# Fitting a Nanobody to a DUF2288 Protein

A site that mixes exposed nonpolar side chains with charged residues and open backbone poses a double problem: a binder must cover the greasy surface while compensating the polar groups it takes away from water. Here the site belonged to a DUF2288 domain-containing protein from Pseudomonadota, and the binder was a 121-residue nanobody.

Target sequence: MTNDDKKTNDIDALRANINNEAAQINWKELERLFAGGWLIYVSSDKNLLDVAIAFTLDNKAEVSQWLTSGEVTKVSVEQAKQWHEQNTVFWSTVVKPWVLIQPLKDSNEDTEQNKSIH

Starting nanobody: QVQLVESGGGLVQAGGSLRLSCAASGFTSSNYFMAWYRQAPGKEREWVAAIDSDGTVTRYADSVKGRFTISRDNAKNTVYLQMNSLKPEDTAVYYCNVDDLLRLRNLRAYWGQGTQVTVSA

Co-folded model of the target and the binder:
Amino acid sequence: MTNDDKKTNDIDALRANINNEAAQINWKELERLFAGGWLIYVSSDKNLLDVAIAFTLDNKAEVSQWLTSGEVTKVSVEQAKQWHEQNTVFWSTVVKPWVLIQPLKDSNEDTEQNKSIH
Amino acid sequence: QVQLVESGGGLVQAGGSLRLSCAASGFTSSNYFMAWYRQAPGKEREWVAAIDSDGTVTRYADSVKGRFTISRDNAKNTVYLQMNSLKPEDTAVYYCNVDDLLRLRNLRAYWGQGTQVTVSA
């Protein structure tokens, strides 16, 4: 087994573990984690598992790019207020110390993006 | 089986200091956040400070920044809140909180019994 093959197998195992730990959680259950500052918003345009892997591997270039673009951000008070009113449901996964959350898409979102989490 | 036990509360004059402790037992996961909340009479419980599982990331409410310090000793499974420059408005019951992330599908919050802090003018 080469070093490249070992890295690929390690990433595949990491992805599977993150996927197994992911869950759909409504905002009311996430509110304490928001209060503590542990929530990271992930845009619906991103694959949540890809973002979680980048955080786990400390890929500073990708994470910095997403933070600059706003595709990945800490949850704002304005977002929290909106989600409280809507009791929005999120795909959620832990990348210590963070909990990454991504809103479920509207009625057309039973498609390709949900597959990356399932 | 999870237990959180706060201690260290009491009566102190304004400008004084107290150190609260919260001993945790019964956890089977290292993926938990620890936090302090407080509740003054007639008010809702409010978040005060939080710390991650290895103690690297700390966060504070604006009302206590610069005066309070949260820390943890994982060998003792204990979190601390050092409270300096205490003011009468810090008077409250202080609660230790754990959010256990072992099972996100069944996210559970655990609370201690609370410890009274009273700051006299």

Every structure and outcome below reflects a prediction model's view of the interface, not a laboratory measurement. Numbering is sequential along each chain and follows no antibody scheme.

## CDR1 and the base of CDR3

The first candidate combined S30P and F33G. Binder Ser30 had grazed target Lys96, while Phe33 had rested on target Leu33, Trp38, Pro97 and Val99. In predicted binding, the variant was impaired, and the starting design was kept. No reliable pose emerged, perhaps because glycine left that nonpolar patch uncovered or proline distorted the loop.

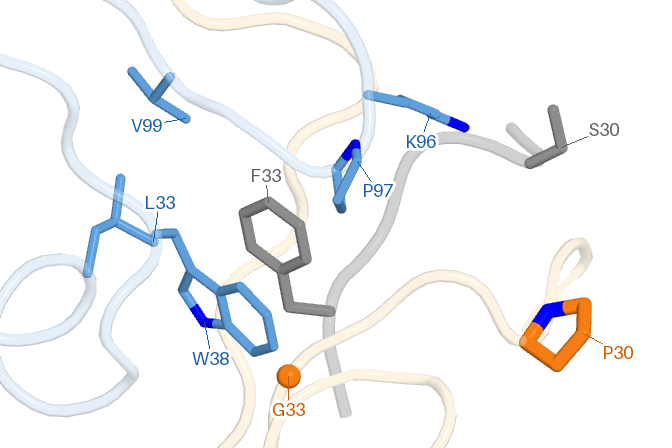
F33G and S30P near target Leu33, Trp38 and Lys96, with old side chains gray, new ones orange and target residues blue. Only one of the repeated predictions is pictured each time, with dashes for its possible hydrogen bonds; the text goes by what most predictions agree on, which may be fewer bonds.

D99I and L101F replaced binder Asp99, which formed a salt bridge with target Arg32 and touched Leu33, and binder Leu101, which met target Leu33 and Val94. When they were introduced, predicted binding declined sharply. The binder could not be placed confidently, and losing the charge pair was a plausible cause.

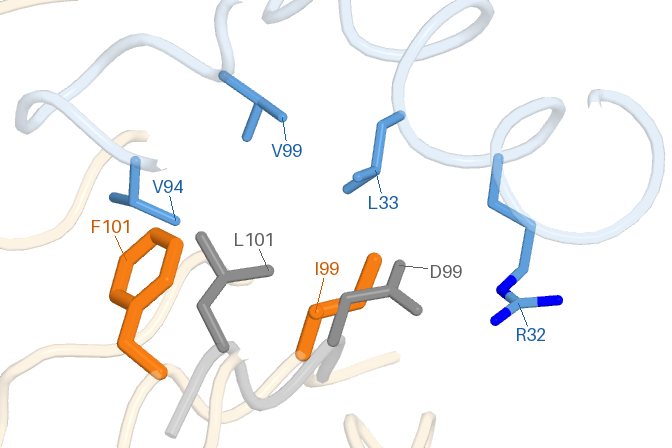
D99I and L101F, overlaid on the earlier pose, beside target Arg32, Leu33 and Val94.

R59A and D99L altered the same aspartate along with binder Arg59, which hydrogen-bonded to the backbone of target Gly37. This candidate was predicted to underperform the starting design by far. Its pose was uncertain, possibly because neither new side chain could replace those polar links.

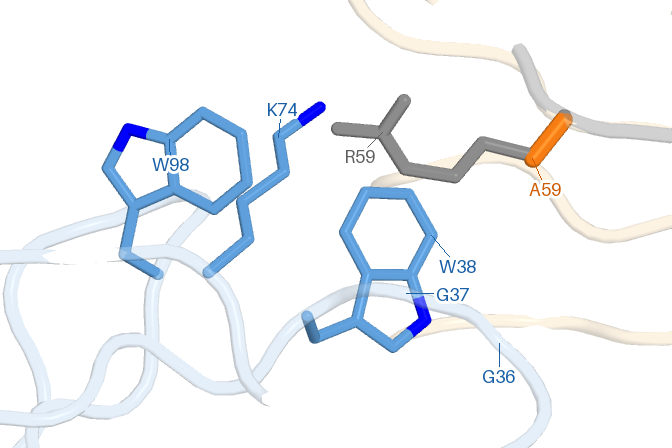
R59A, overlaid on the earlier pose, beside target Gly37, Trp38 and Lys74.

R59D and D99W reversed a positive charge near target Lys74 and replaced the acidic partner of target Arg32. What happened to modelled binding was a steep drop, with no dependable pose. Any attraction to the lysine apparently failed to offset the losses.

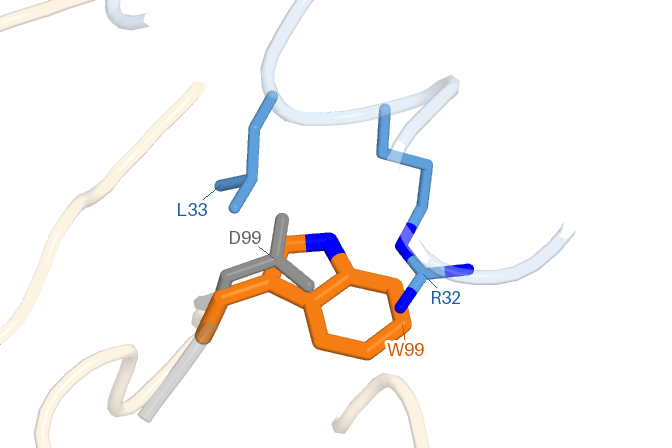
D99W, overlaid on the earlier pose, beside target Arg32 and Leu33.

## Around the target's Trp38

V57I and A109S changed binder residues lying against target Trp38 and Arg32, respectively. For this pair, the model expected binding to rise, and both were carried forward. Binder Ile57 now also reached target Pro97, and Ser109 hydrogen-bonded to target Arg32; either could have helped. Elsewhere, the backbone of binder Ser30 gained a hydrogen bond to target Lys96, while Asp99 lost touch with target Leu33.

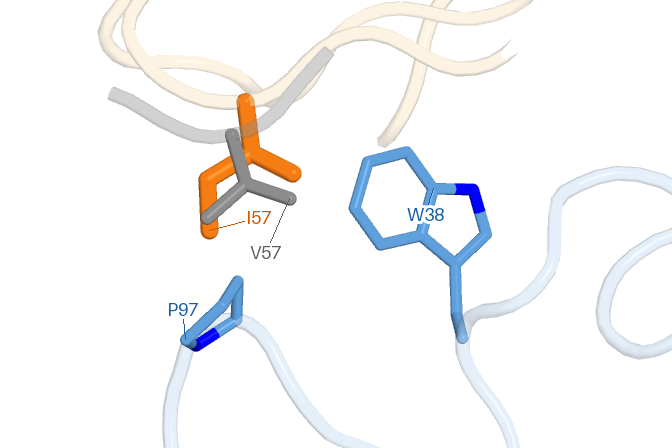
V57I beside target Trp38 and Pro97.

S30E and A50H changed that serine and binder Ala50, which sat against target Trp38. The pair was computed to be strongly affinity-reducing. No convincing pose remained, and histidine may have been too large for the alanine's space.

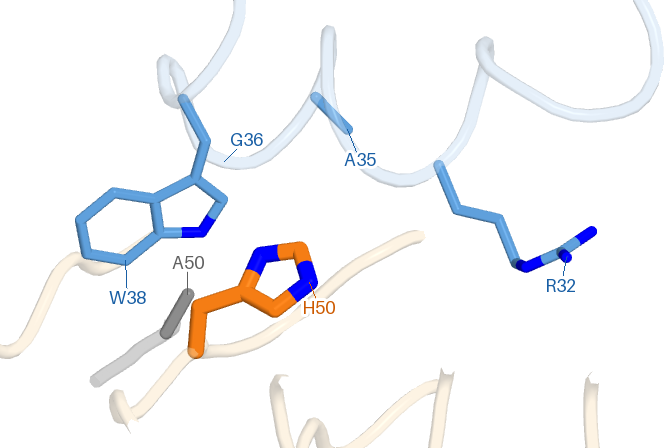
A50H among target Arg32, Ala35, Gly36 and Trp38.

F33W enlarged the binder ring beside target Trp38 and Pro97, while L107K replaced a leucine touching target Ile25 and Glu29. Predicted binding was severely impaired. The pose was unresolved, but crowding by the indole or a charge beside Ile25 could have been responsible.

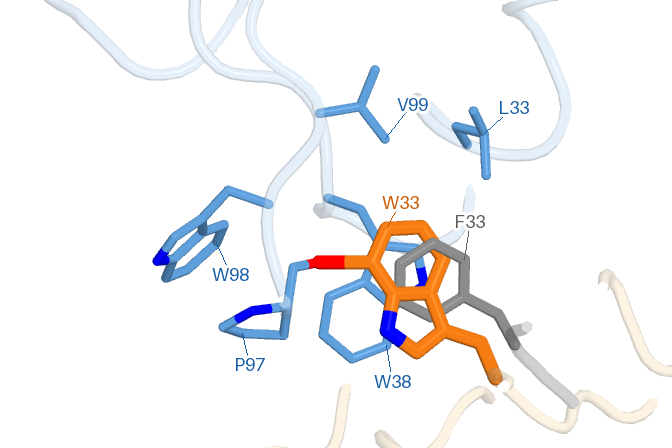
F33W among target Leu33, Trp38, Pro97 and Val99.

## The tip of CDR3

R105K and S109Q came next. Binder Arg105 had hydrogen-bonded to the target backbone at Asn20 and Ala22 and leaned on Ala23; Ser109 had bonded to target Arg32. When both mutations entered the best design so far, predicted binding declined. Gln109 kept its hydrogen bond and binder Asp54 gained a salt bridge to target Lys96, but Lys105 only brushed Ala23. Lysine probably could not imitate arginine's broad spread of hydrogen-bond donors.

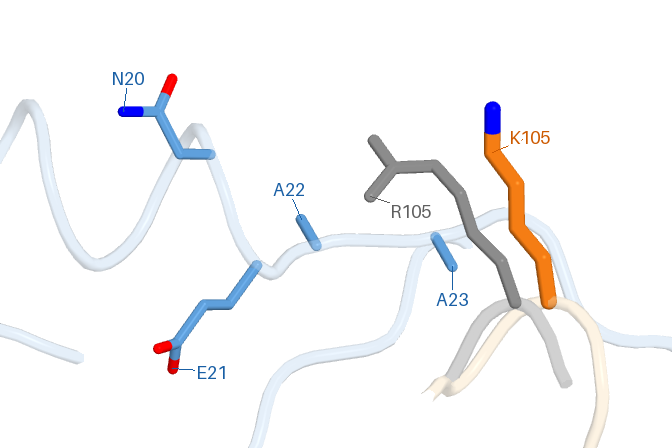
R105K beside target Asn20, Ala22 and Ala23.

N31M and R105S changed that arginine again, together with binder Asn31, which skimmed target Val94 and Lys96. The candidate was expected to bind less well than the best design so far. Met31 settled against Val94, but Ser105 lacked the backbone hydrogen bonds, again suggesting that they mattered.

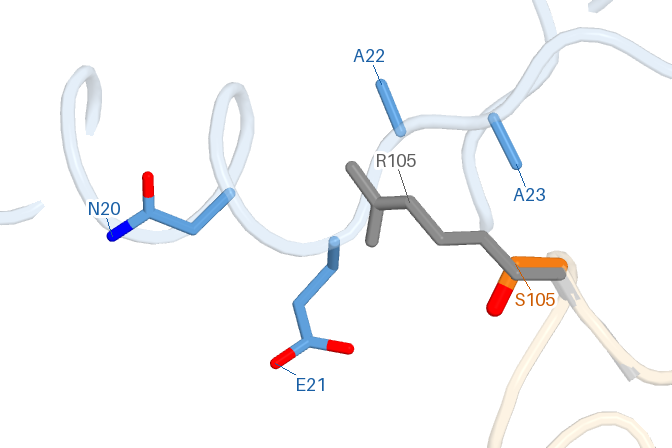
R105S beside target Asn20 through Ala23.

R59L removed the positive charge near target Lys74, and L104F enlarged a leucine nestled among target Ile25, Ser92, Thr93 and Val94. Computed binding went far down, leaving no trustworthy pose. The ring may not have fitted where an aliphatic chain had.

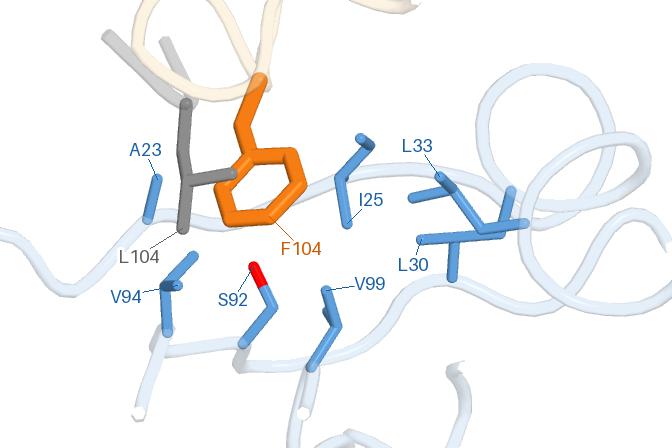
L104F among target Ile25, Ser92 and Val94.

F33V and L104I reshaped that same leucine and trimmed the phenylalanine covering target Leu33, Trp38, Pro97 and Val99. Here the model expected binding to rise greatly, and the candidate became the best design so far. Val33 retained only Trp38, while Ile104 exchanged target Thr93 for Ala22. Binder Arg103 gained a salt bridge with target Glu21, Asp99 regained target Leu33, and Leu101 left target Val94. The branched side chains may have let the loops seat better, though neither could be credited alone.

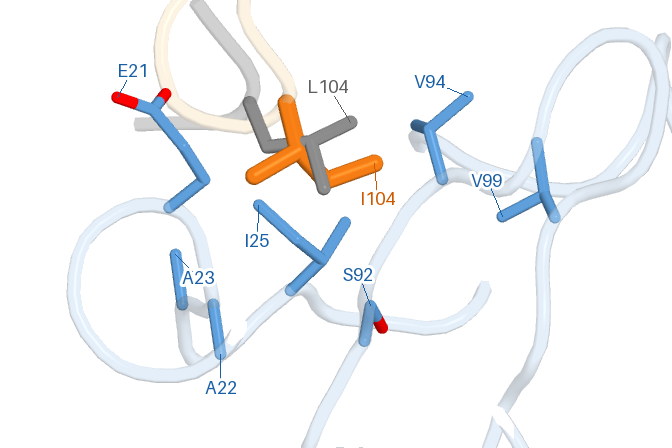
L104I among target Ala22, Ile25, Ser92 and Val94.

## CDR2 and the neighboring loops

D52G and S109V replaced binder Asp52, which lay against target Trp38 and Pro97, and the serine bonded to target Arg32. The prediction classed the pair as strongly affinity-reducing. Gly52 scarcely reached its neighbors, Val109 touched Arg32 without a hydrogen bond, and binder Trp111 lost contact with that arginine. Packing and polar losses probably both contributed.

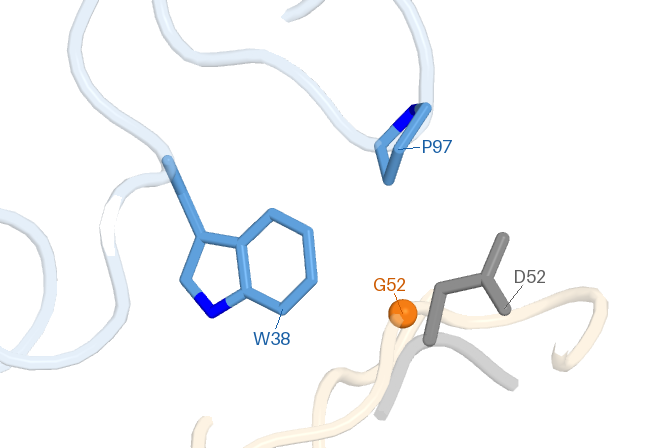
D52G beside target Trp38 and Pro97.

D52N and I57V altered binder residues that shared target Trp38 and Pro97, with Ile57 also reaching target Trp98. In modelled binding, this variant was impaired. Asn52 preserved its contacts, whereas Val57 kept only Trp38. This pointed to the missing methyl group, although the lost charge could also have mattered.

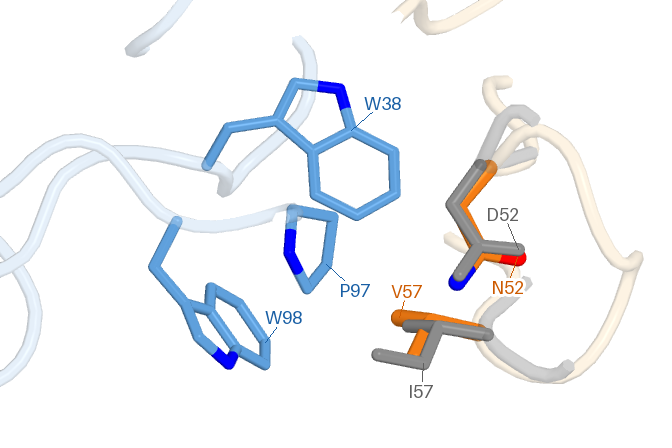
I57V and D52N beside target Trp38, Pro97 and Trp98.

N31T and V33H changed binder residues resting on target Lys96 and Trp38, respectively. Once they were introduced, predicted binding declined. Thr31 merely grazed target Val94, while His33 hydrogen-bonded to target Trp38 and the Pro97 backbone. Those bonds may not have repaid the cost of burying a polar ring and losing the lysine contact.

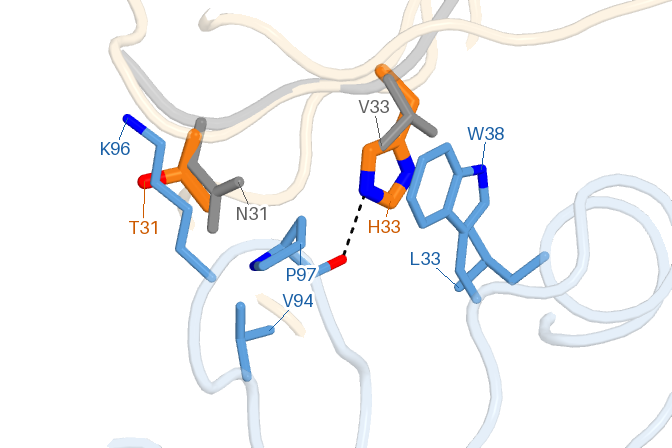
V33H and N31T near target Trp38, Val94, Lys96 and Pro97.

D99Y and S109F substituted aromatic rings for the binder's salt bridge and hydrogen bond to target Arg32. This candidate was predicted to bind far more weakly than the best design so far. It had no settled pose, plausibly because bulky rings had displaced the arginine's polar partners.

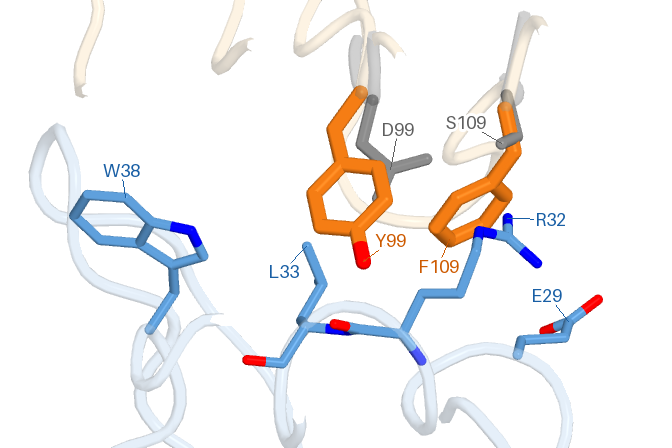
D99Y and S109F, overlaid on the earlier pose, near target Glu29, Arg32 and Leu33.

I51V and R59L changed binder Ile51, at the fringe of target Trp38, and Arg59, now hydrogen-bonded to the backbone of target Gly36. Expected binding went down. Val51 stayed peripheral, and Leu59 lay against target Gly37 and Trp38. The lost hydrogen bond may have outweighed any relief from repulsion by target Lys74.

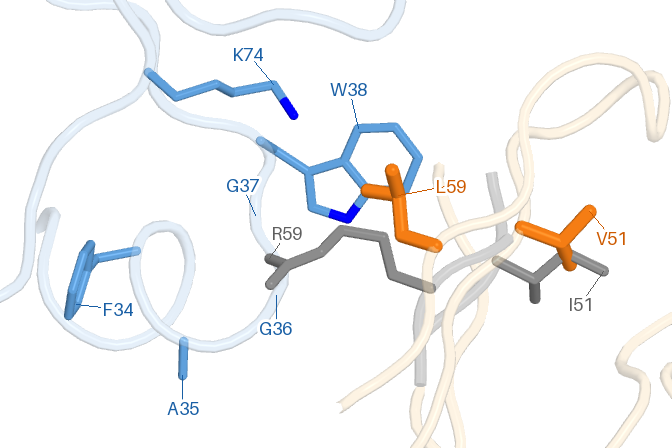
R59L and I51V near target Gly36, Gly37, Trp38 and Lys74.

## Along the target's Arg32 helix

D54E lengthened a binder residue just reaching target Lys96, and D99P replaced the aspartate engaging target Arg32 and Leu33. For these mutations, the model expected binding to fall steeply, and it found no reliable pose. Proline may have bent the loop, but every substitution at position 99 had removed its charge, the simpler explanation.

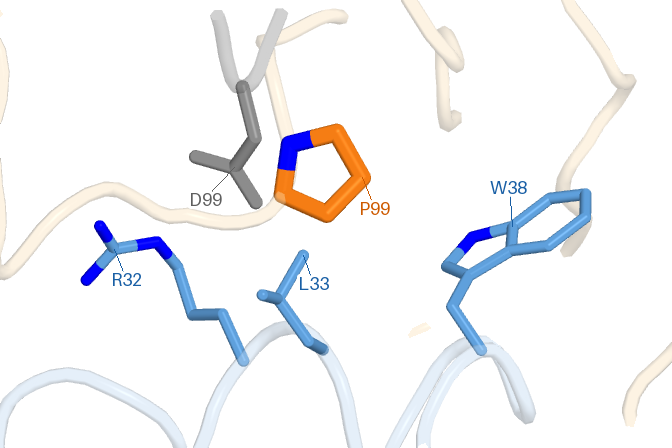
D99P, overlaid on the earlier pose, near target Arg32, Leu33 and Trp38.

D52G and L107M changed the aspartate against target Trp38 and Pro97 and a leucine skimming target Glu29, Leu30 and Leu33. The computed verdict was strongly affinity-reducing. Met107 made firmer contact with Glu29 and Leu33, but Gly52 hardly met Trp38. Binder Ala50 and Ile57 also lost target Trp38 and Pro97, respectively, suggesting that Asp52 had supported its neighbors' packing.

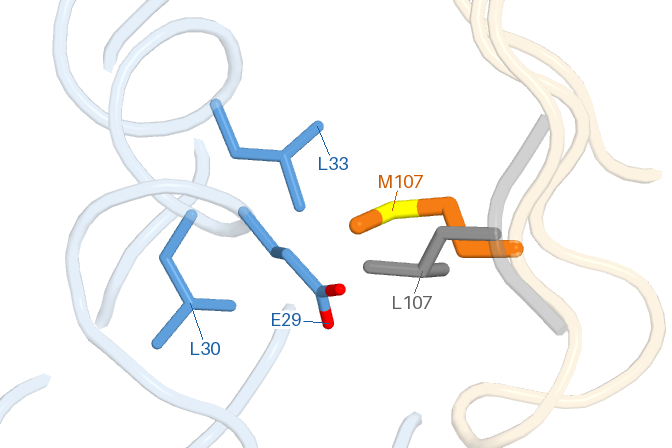
L107M beside target Glu29, Leu30 and Leu33.

A50V and N97F enlarged binder Ala50, against target Trp38, and binder Asn97, which lightly touched target Arg32. Predicted binding was greatly impaired. With no credible pose, contacts could not explain the result, although crowding at position 50 would fit both valine and the earlier histidine.

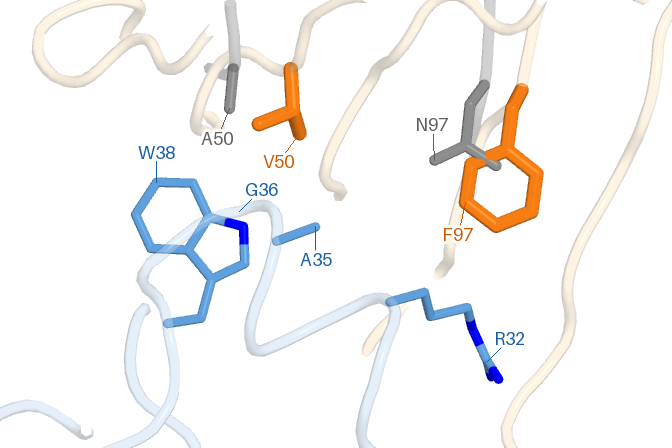
A50V and N97F near target Arg32, Ala35 and Trp38.

## The whole interface

The best design overall carried F33V, V57I, L104I and A109S. Its interface was confidently modelled, and its predicted binding was far better than that of the start.

Final nanobody: QVQLVESGGGLVQAGGSLRLSCAASGFTSSNYVMAWYRQAPGKEREWVAAIDSDGTITRYADSVKGRFTISRDNAKNTVYLQMNSLKPEDTAVYYCNVDDLLRIRNLRSYWGQGTQVTVSA

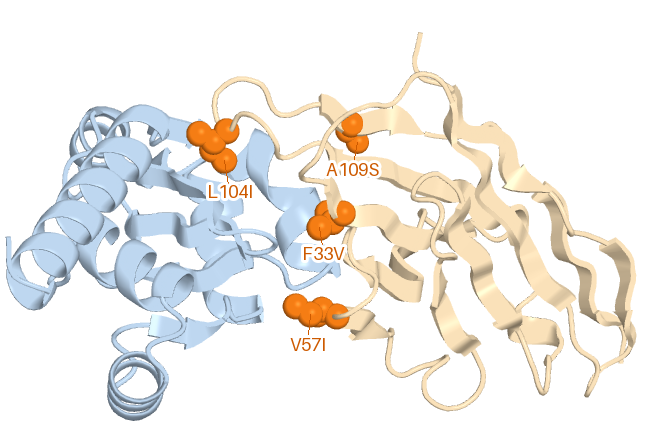
The final complex, with the target pale blue, the binder pale orange and side chains differing from the start as orange spheres.

The predictions favored closely fitted aliphatic side chains on this target's nonpolar surfaces. Around target Trp38 and Pro97, that meant binder Val33, a small Ala50 and Ile57, supported by Asp52. Against target Ile25 and Val94, it meant binder Ile104.

The polar groups called for matching partners: an acidic binder Asp99 and a hydrogen-bonding Ser109 for target Arg32, binder Arg103 for target Glu21, and binder Arg59 and Arg105 for the target's exposed backbone.

Because mutations came in pairs, these individual preferences remained inferences. Taken together, the predictions argued against removing the charge at binder position 99, placing glycine at 33 or 52, enlarging 50, introducing bulkier rings at 33 or 104, and giving up the arginines that bonded to the target backbone.